# Nanobody designs against a Planctomycetia sigma factor domain protein

The target is an RNA polymerase sigma factor 70 region 4 type 2 domain-containing protein from Planctomycetia, possibly a single domain of it.

Target sequence: MTPEMLANLISAHAAPLVLFARQWCALPDDVVQEAFVQLHLQQPPPDDPVAWLYRVVRNRAVSASRSDRRRRDRESRRAVDAGWFQPAPDGDRLDRIAAMDALQELPLPEREIIIAHLWGGLTFAQIGGLVDCSAATAFRRYQTALQQLRTRLGVSCPNSN

Starting nanobody, numbered sequentially along the chain: QVQLVESGGGLVQAGGSLRLSCAASGRTFDLILVGWFRQAQGKEREFVATINLLNGRTYYTNSVKGRFTISRDDATNTVYLQMNSLKPEDTAIYYCAAATTWNGGNRLTPSEVNYWGQGTQVTVSS

Predicted starting complex, target first:
Amino acid sequence: MTPEMLANLISAHAAPLVLFARQWCALPDDVVQEAFVQLHLQQPPPDDPVAWLYRVVRNRAVSASRSDRRRRDRESRRAVDAGWFQPAPDGDRLDRIAAMDALQELPLPEREIIIAHLWGGLTFAQIGGLVDCSAATAFRRYQTALQQLRTRLGVSCPNSN
Amino acid sequence: QVQLVESGGGLVQAGGSLRLSCAASGRTFDLILVGWFRQAQGKEREFVATINLLNGRTYYTNSVKGRFTISRDDATNTVYLQMNSLKPEDTAIYYCAAATTWNGGNRLTPSEVNYWGQGTQVTVSS
Repeated sequence: MTPEMLANLISAHAAPLVLFARQWCALPDDVVQEAFVQLHLQQPPPDDPVAWLYRVVRNRAVSASRSDRRRRDRESRRAVDAGWFQPAPDGDRLDRIAAMDALQELPLPEREIIIAHLWGGLTFAQIGGLVDCSAATAFRRYQTALQQLRTRLGVSCPNSN
Repeated sequence: QVQLVESGGGLVQAGGSLRLSCAASGRTFDLILVGWFRQAQGKEREFVATINLLNGRTYYTNSVKGRFTISRDDATNTVYLQMNSLKPEDTAIYYCAAATTWNGGNRLTPSEVNYWGQGTQVTVSS
């Protein structure tokens, strides 16, 4: 893998991967950084580097969360949020906070599907491979989770009639 | 898969108004941001306005703020761009654009767009 290819993957995917890893572990930046190091060292490089990164990060974040139970640092997951997107105007910050609050109200399996598709851009075939279900099942789970997210944000609620 | 079809373009005198429509069909539940770009002859395609379908917020480029209004009709899967106080510099092909991912903001760049419409010409004469 060339340095340019790796830099492009980091630029496009590091922030969504940190958001993804934070669903399990207290130190998601370390998990994500190590995943990129491992990607760089792969010989041969994986055919689908993005899918590979999400699987590695998921596995390491789950493993790290088992180690974290002695720290009891669950609340720090909610405090770290503003840095996982590109810099934005202050109004966008409030929108991001509202989205993170709504996301935390979903069950974890649904949160990972939302993050992988909505923020990570993964296809439903890639998500199916990540969470061990069919693409069709991943699609239906995403539909249900997205509707719940929209309802909590007040957009898909019916209305004033 | 989503298809976007624009309508409502045409020729109008400066100071006039037009309303563009973007009708979406197919897997429309997956759309997160819908908006408009425009391209004047010899220039790059530029952002005009978006509406965020998760939270309802809108965003406009500075040159159209106060003159253009983006809105939606969920019943028909249609997004509108009401363009008032039109100026000759608003002359362009207008493209509907949609994204299925969200960057945490209310703007789009062309690289974030998953689906483009075919475009509709707006011409504003002096």

All structures and binding changes described here are computed predictions, not measurements.

Design 1. Arg57Gly leaves the binder's predicted hold on the target much looser than that of the incumbent, the starting nanobody. Arg57, in CDR2, rests against target Asp95 and forms a salt bridge with it. Glycine offers neither charge nor side chain, and the variant cannot be placed reliably. The lost pairing is a likely cause, though added loop flexibility may contribute.

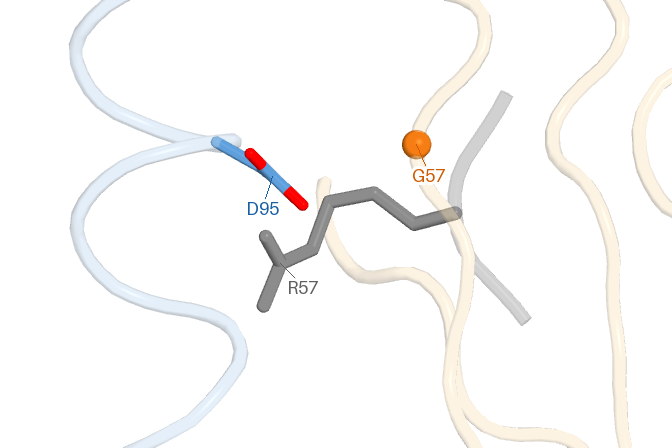
Arg57Gly near target Asp95, with the old side chain in gray, the new one in orange and target residues in blue. Here and below, any dashes link polar atoms that lie close in one sampled model; the discussion ignores those that don't recur across predictions.

Design 2. For Arg27His + Gly105Ser, the computed binding verdict is unfavorable. In the incumbent, Arg27 of CDR1 lies against target Phe139, and Gly105 of CDR3 only grazes target Asp92. The edits shorten the first side chain and add a small polar one at the second site. The resulting complex is uncertain, and the old contacts do not reveal why it suffers.

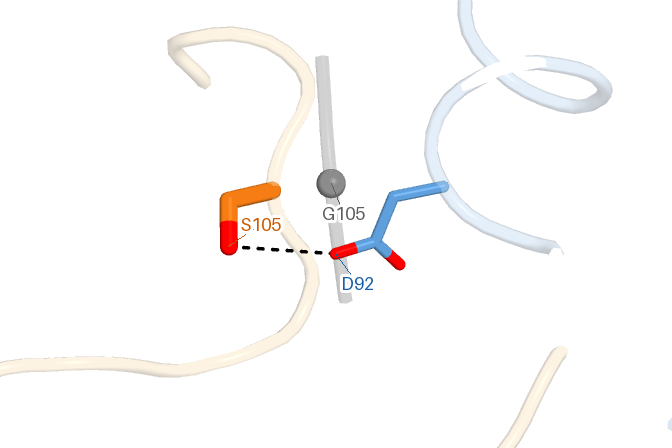
Gly105Ser beside target Asp92.

Design 3. With Arg27Lys + Phe29Tyr + Leu31Arg + Ile32Gln, the binder is predicted to bind far worse. In the incumbent's CDR1, Arg27 meets target Phe139, Phe29 meets target Gln143 and Leu146, and Ile32 sits against target Leu118 and Leu146. The backbones of binder residues 29 and 31 hydrogen-bond to target Arg150. No dependable binding geometry emerges for the variant. Polar groups beside the target's leucines, or a positive charge near its arginine, could be costly, but the edits cannot be separated.

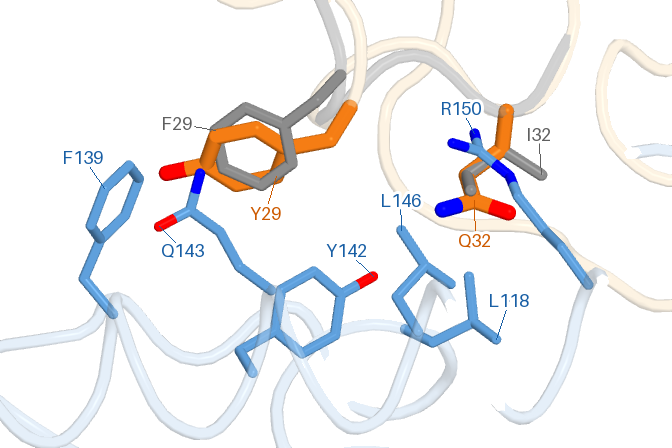
Phe29Tyr and Ile32Gln, overlaid on the earlier design's pose, with target Leu118, Phe139, Gln143, Leu146 and Arg150.

Design 4. After Gly56Met + Thr101Lys + Asn103Trp + Gly104Tyr, the expected affinity is much lower. Binder Thr101 originally lies against target Leu118, while Asn103 has no lasting partner. Binder Gly56 brushes target Val155, and Gly104 skims target Asp92, Arg96 and Trp119. Every replacement is larger, so crowding or altered loop shapes are plausible, but the predicted complex is too uncertain to confirm either.

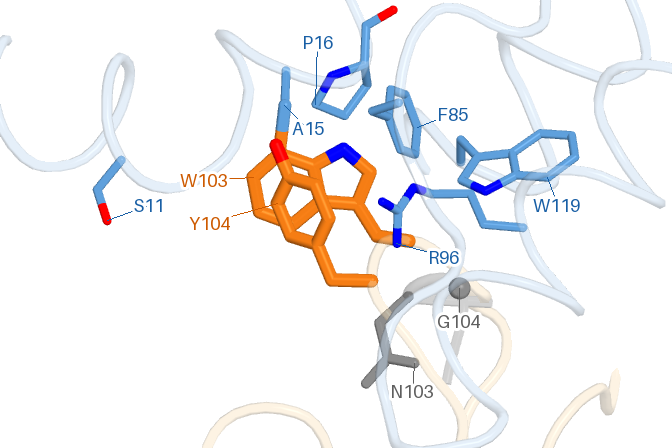
Gly104Tyr and Asn103Trp, with target residues including Phe85, Arg96 and Trp119.

Design 5. With Asp30Glu + Leu31Phe + Ile32Pro + Gly105Leu, modelled binding gets far worse. The edits affect binder Asp30, which hydrogen-bonds to target His117, and the contacts of Leu31 and Ile32 with the target's Arg150 and leucines. They also add bulk at binder position 105, near target Asp92. Proline restricts the backbone and might distort CDR1, but without a trustworthy structure that remains a guess.

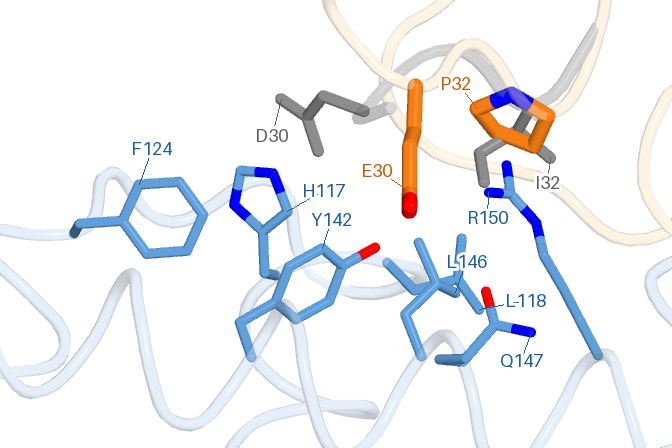
Ile32Pro and Asp30Glu, overlaid on the earlier design's pose, with target His117, Leu118, Leu146 and Arg150.

Design 6. Asp30Trp + Leu53Ala + Leu54Gln + Gly104Ser greatly loosens the predicted hold. In the incumbent's CDR2, Leu54 leans on target Arg150, and Leu53 lightly touches target Arg150 and Val155. Both become less hydrophobic, while a bulky ring replaces the acid that bonds to target His117 and a CDR3 glycine gains a side chain. The variant has no reliable placement, and no single edit can be blamed.

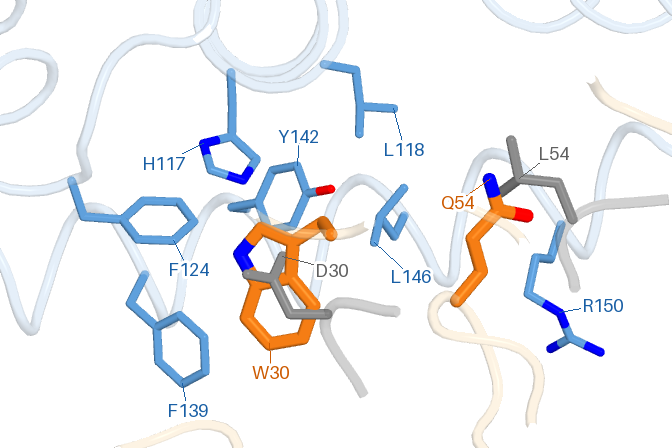
Asp30Trp and Leu54Gln, with target His117, Phe124, Phe139, Tyr142 and Arg150.

Design 7. For Arg27His + Asn55Thr + Gly105Ser + Glu112Thr, the predicted verdict is favorable, and this becomes the incumbent. Binder Asn55 only grazes target Asp95 and Val155, whereas Thr55 nestles against Asp95 and hydrogen-bonds to it. His27 loses steady contact with target Phe139, Ser105 stays marginal, and position 112 has no stable partner before or after. Elsewhere, binder Arg57 reaches target Leu94, Trp102 reaches target Asp95, and the Gly104 backbone bonds to target Arg96, while Asp30 loses its bond to target His117. Since His27 and Ser105 together fare worse in design 2, the added edits at 55 and 112 appear to make the difference. The contacts point to Thr55, but it is not isolated.

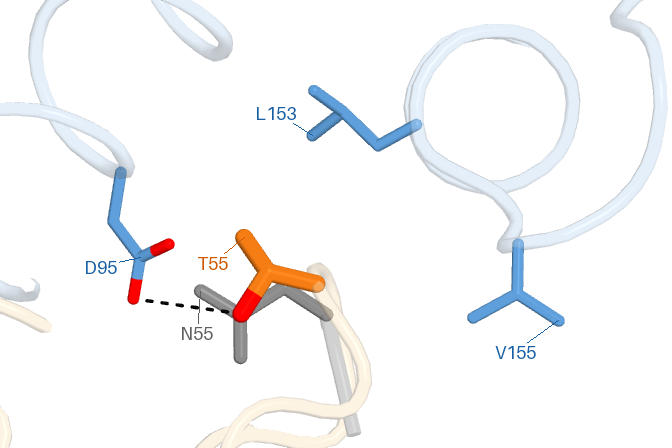
Asn55Thr with target Asp95, Leu153 and Val155.

Design 8. With Phe29Asp + Thr101His + Trp102Thr + Asn103Phe, the binder ends up binding far worse in the model. The incumbent's Trp102 spreads across target Asp95, Arg96, Ala99, Leu118 and Trp119, and its backbone hydrogen-bonds to the last two. Its neighbors Thr101 and Asn103 touch target Leu118 and, faintly, Trp119. Binder Phe29 covers target Gln143, Leu146 and Gln147. Removing both aromatic rings probably sacrifices much buried surface, although the variant's own contacts cannot be established.

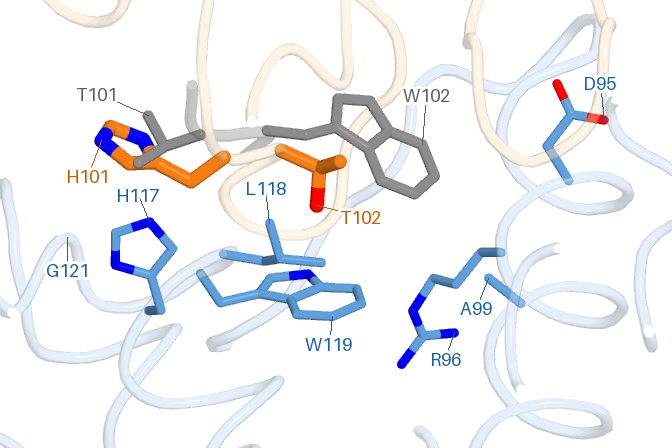
Trp102Thr and Thr101His, with target Asp95, Ala99, His117, Leu118 and Trp119.

Design 9. After Leu53Ile + Leu54Asp, predicted affinity is much lower. Binder Leu53 is only lightly engaged with target Arg150, while Leu54 lies against it. An aspartate might seem a natural partner for arginine, yet the variant finds no convincing fit. As in design 6, this site may need nonpolar contact more than a polar partner, though Leu53 also changes in both cases.

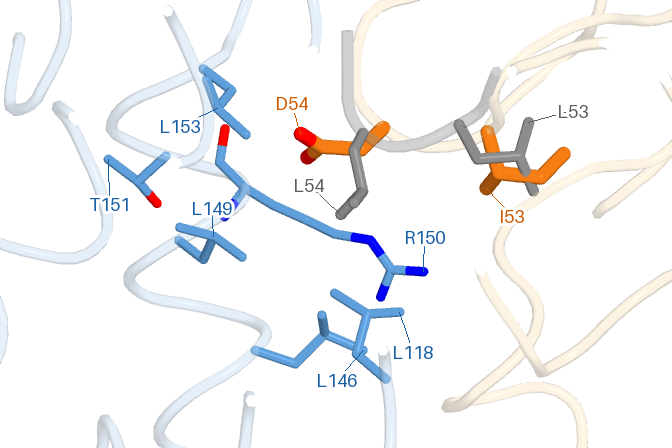
Leu54Asp and Leu53Ile, overlaid on the earlier design's pose, with target Leu149, Arg150 and Leu153.

Design 10. With Thr55Ile + Asn103Arg, computed binding gets better, and both edits carry forward. Binder Ile55 keeps contact with target Asp95 but gives up the hydrogen bond. Where Asn103 merely brushes target Trp119, Arg103 hydrogen-bonds to the target backbone at Ala12 and Trp119 and lies along target Gly120 and Gly121. Binder Thr101 gains target His117, and Arg57 loses target Leu94. Arginine's reach and hydrogen-bond donors suit exposed backbone carbonyls, but this comparison does not show that those bonds cause the gain.

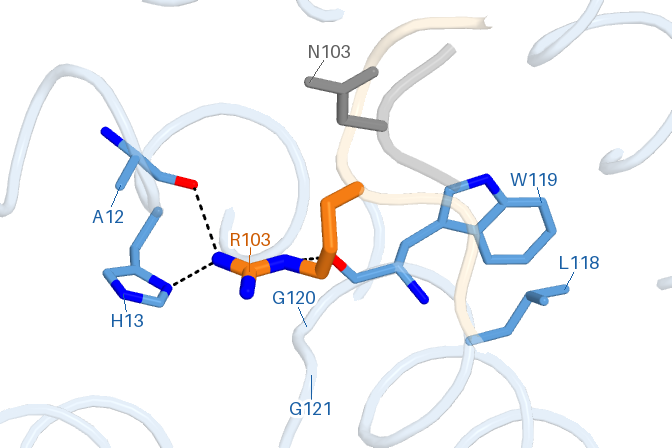
Asn103Arg with target Ala12, Trp119, Gly120 and Gly121.

Design 11. Asp30Leu tightens the predicted hold and gives a new incumbent. Binder Asp30, already without its bond to target His117, only skirts target Phe139, Gln143 and Leu146. Leu30 settles against target Phe124, Phe139 and Tyr142. Binder His27 and Phe29 also pick up target Phe139, and Thr100 hydrogen-bonds to target His117, while Phe29 leaves target Leu146 and Gln147. This single edit suggests that the aromatic patch prefers a medium-sized hydrophobic side chain to a poorly paired charge. The glutamate and tryptophan of designs 5 and 6 come with other edits, so they do not define a size limit.

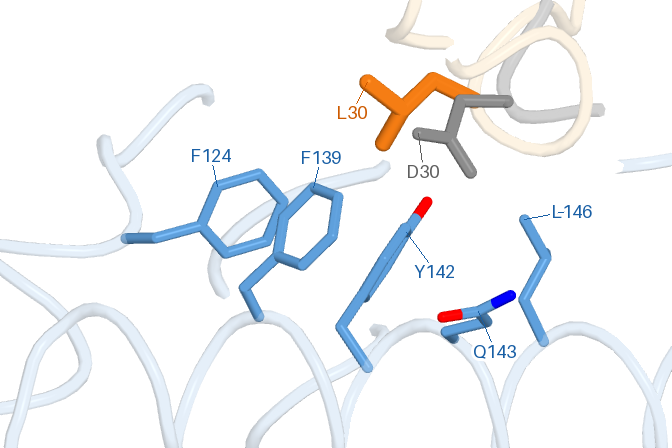
Asp30Leu with target Phe124, Phe139 and Tyr142.

Design 12. For Ile55Thr + Arg103Asn, the modelled verdict is neutral, and the incumbent stays. Binder Thr55 regains its hydrogen bond to target Asp95, and Arg57 picks up target Gly91. Asn103 loses the arginine's bonds to the target backbone and only brushes target Phe85 and Trp119. This reverses design 10 at no clear cost, so the benefit of that pair may depend on context, perhaps mattering less once Leu30 is present.

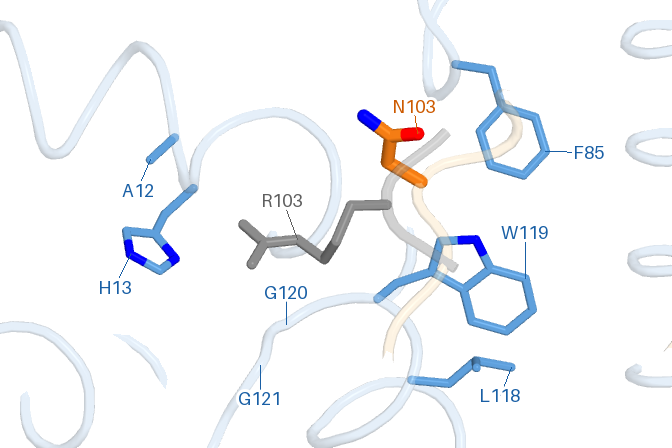
Arg103Asn with target Ala12, Phe85 and Trp119.

Design 13. With Ile55Thr + Arg57Leu + Tyr59Pro + Arg103Lys, the binder is expected to bind far worse. Binder Thr55 again bonds to target Asp95, and Leu57 touches target Asp92 and Asp95 but cannot form the salt bridge. Lys103 trades the arginine's contacts for a backbone-to-backbone bond with target Leu118. CDR1 shifts too: His27 and Phe29 lose target Phe139, Leu30 loses target Phe124, and Phe29 returns to target Leu146 and Gln147. Losing the salt bridge is a likely factor, consistent with design 1. Position 59 has no steady contact either way, but proline there could disturb the binder's fold.

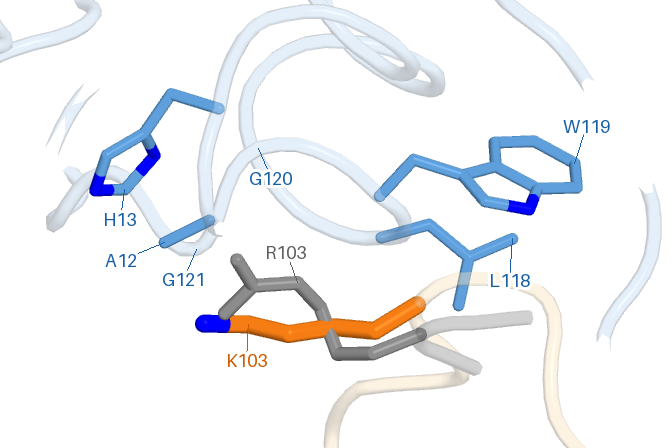
Arg103Lys with target Ala12, Leu118 and Trp119.

Design 14. After Arg103Asn alone, predicted affinity is about the same, and Arg103 is retained. The binder's bonds to the backbone of target Ala12 and Trp119 vanish, and Asn103 finds no lasting partner. Those bonds therefore seem to add little in this background, however convincing they look.

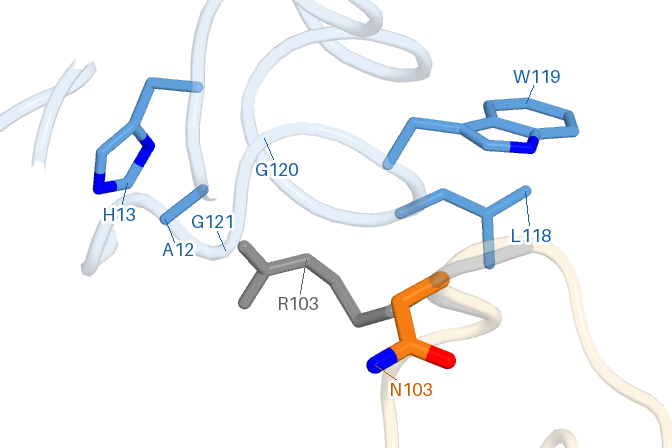
Arg103Asn with target Ala12, Trp119, Gly120 and Gly121.

Design 15. With Phe29Met + Ile32Leu + Ile55Leu + Thr101Ser, computed binding gets far worse. Binder Met29 keeps target Gln143 and the backbone bond to target Arg150, but loses target Phe139 and Tyr142. Leu32 keeps target Leu118 but loses Leu146. Leu55 extends from target Asp95 to Ala99 and Leu153, and Ser101 moves from target His117 to Leu118. Binder Trp102 loses its packing with target Ala99 and Leu118, and the Leu53 backbone loses a bond to target Arg150. New backbone bonds from binder Thr100 and Arg103 to target His117 and Leu118 apparently do not compensate. Together, these conservative edits seem to spoil a close fit.

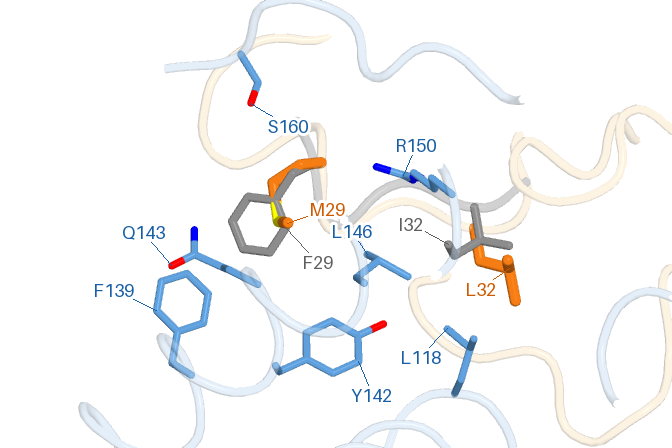
Phe29Met and Ile32Leu, with target Leu118, Phe139, Tyr142, Leu146 and Arg150.

The best overall is design 11, which carries Arg27His + Asp30Leu + Asn55Ile + Asn103Arg + Gly105Ser + Glu112Thr. It is predicted to bind far better than the starting nanobody, with a confidently modelled interface.

Final sequence: QVQLVESGGGLVQAGGSLRLSCAASGHTFLLILVGWFRQAQGKEREFVATINLLIGRTYYTNSVKGRFTISRDDATNTVYLQMNSLKPEDTAIYYCAAATTWRGSNRLTPSTVNYWGQGTQVTVSS

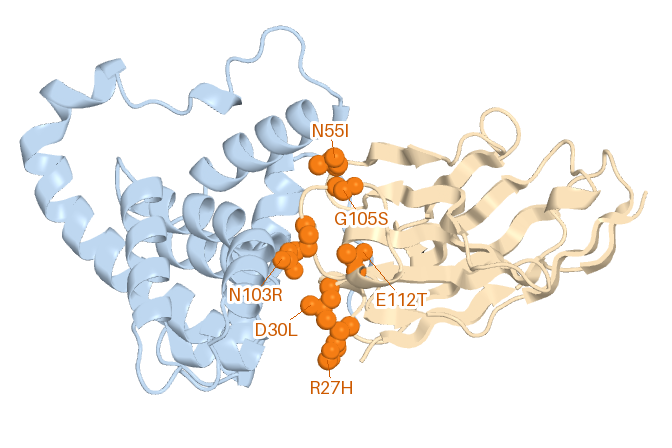
The whole final complex, with the target in pale blue, the binder in pale orange and side chains that differ from the start as orange spheres.

The predictions favor a hydrophobic CDR1, with Leu30 and Phe29 on the target's aromatic patch of Phe124, Phe139 and Tyr142, and Ile32 against target Leu118 and Leu146. They also favor a positive side chain, Arg57, opposite target Asp95. The preferences at binder positions 30 and 57 are the best supported, since each rests on a single edit.

The favored interface also keeps binder Trp102 across target Asp95, Ala99, Leu118 and Trp119, and Leu54 against target Leu149, Arg150 and Leu153. Target Arg150 bonds to the binder backbone at 29, 31 and 53, so loop shape probably matters there. Binder Thr100 bonds to target His117, and Asn106 to target Asp92 and Asp95. There is some freedom at binder positions 55 (isoleucine or threonine) and 103 (arginine or asparagine).

The predictions argue against removing Arg57 or leaving an acid at binder position 30. Less directly, because these edits come in groups, they discourage polar replacements for Ile32 or Leu54, loss of the rings at 29 and 102, and prolines or added bulk in the contact loops.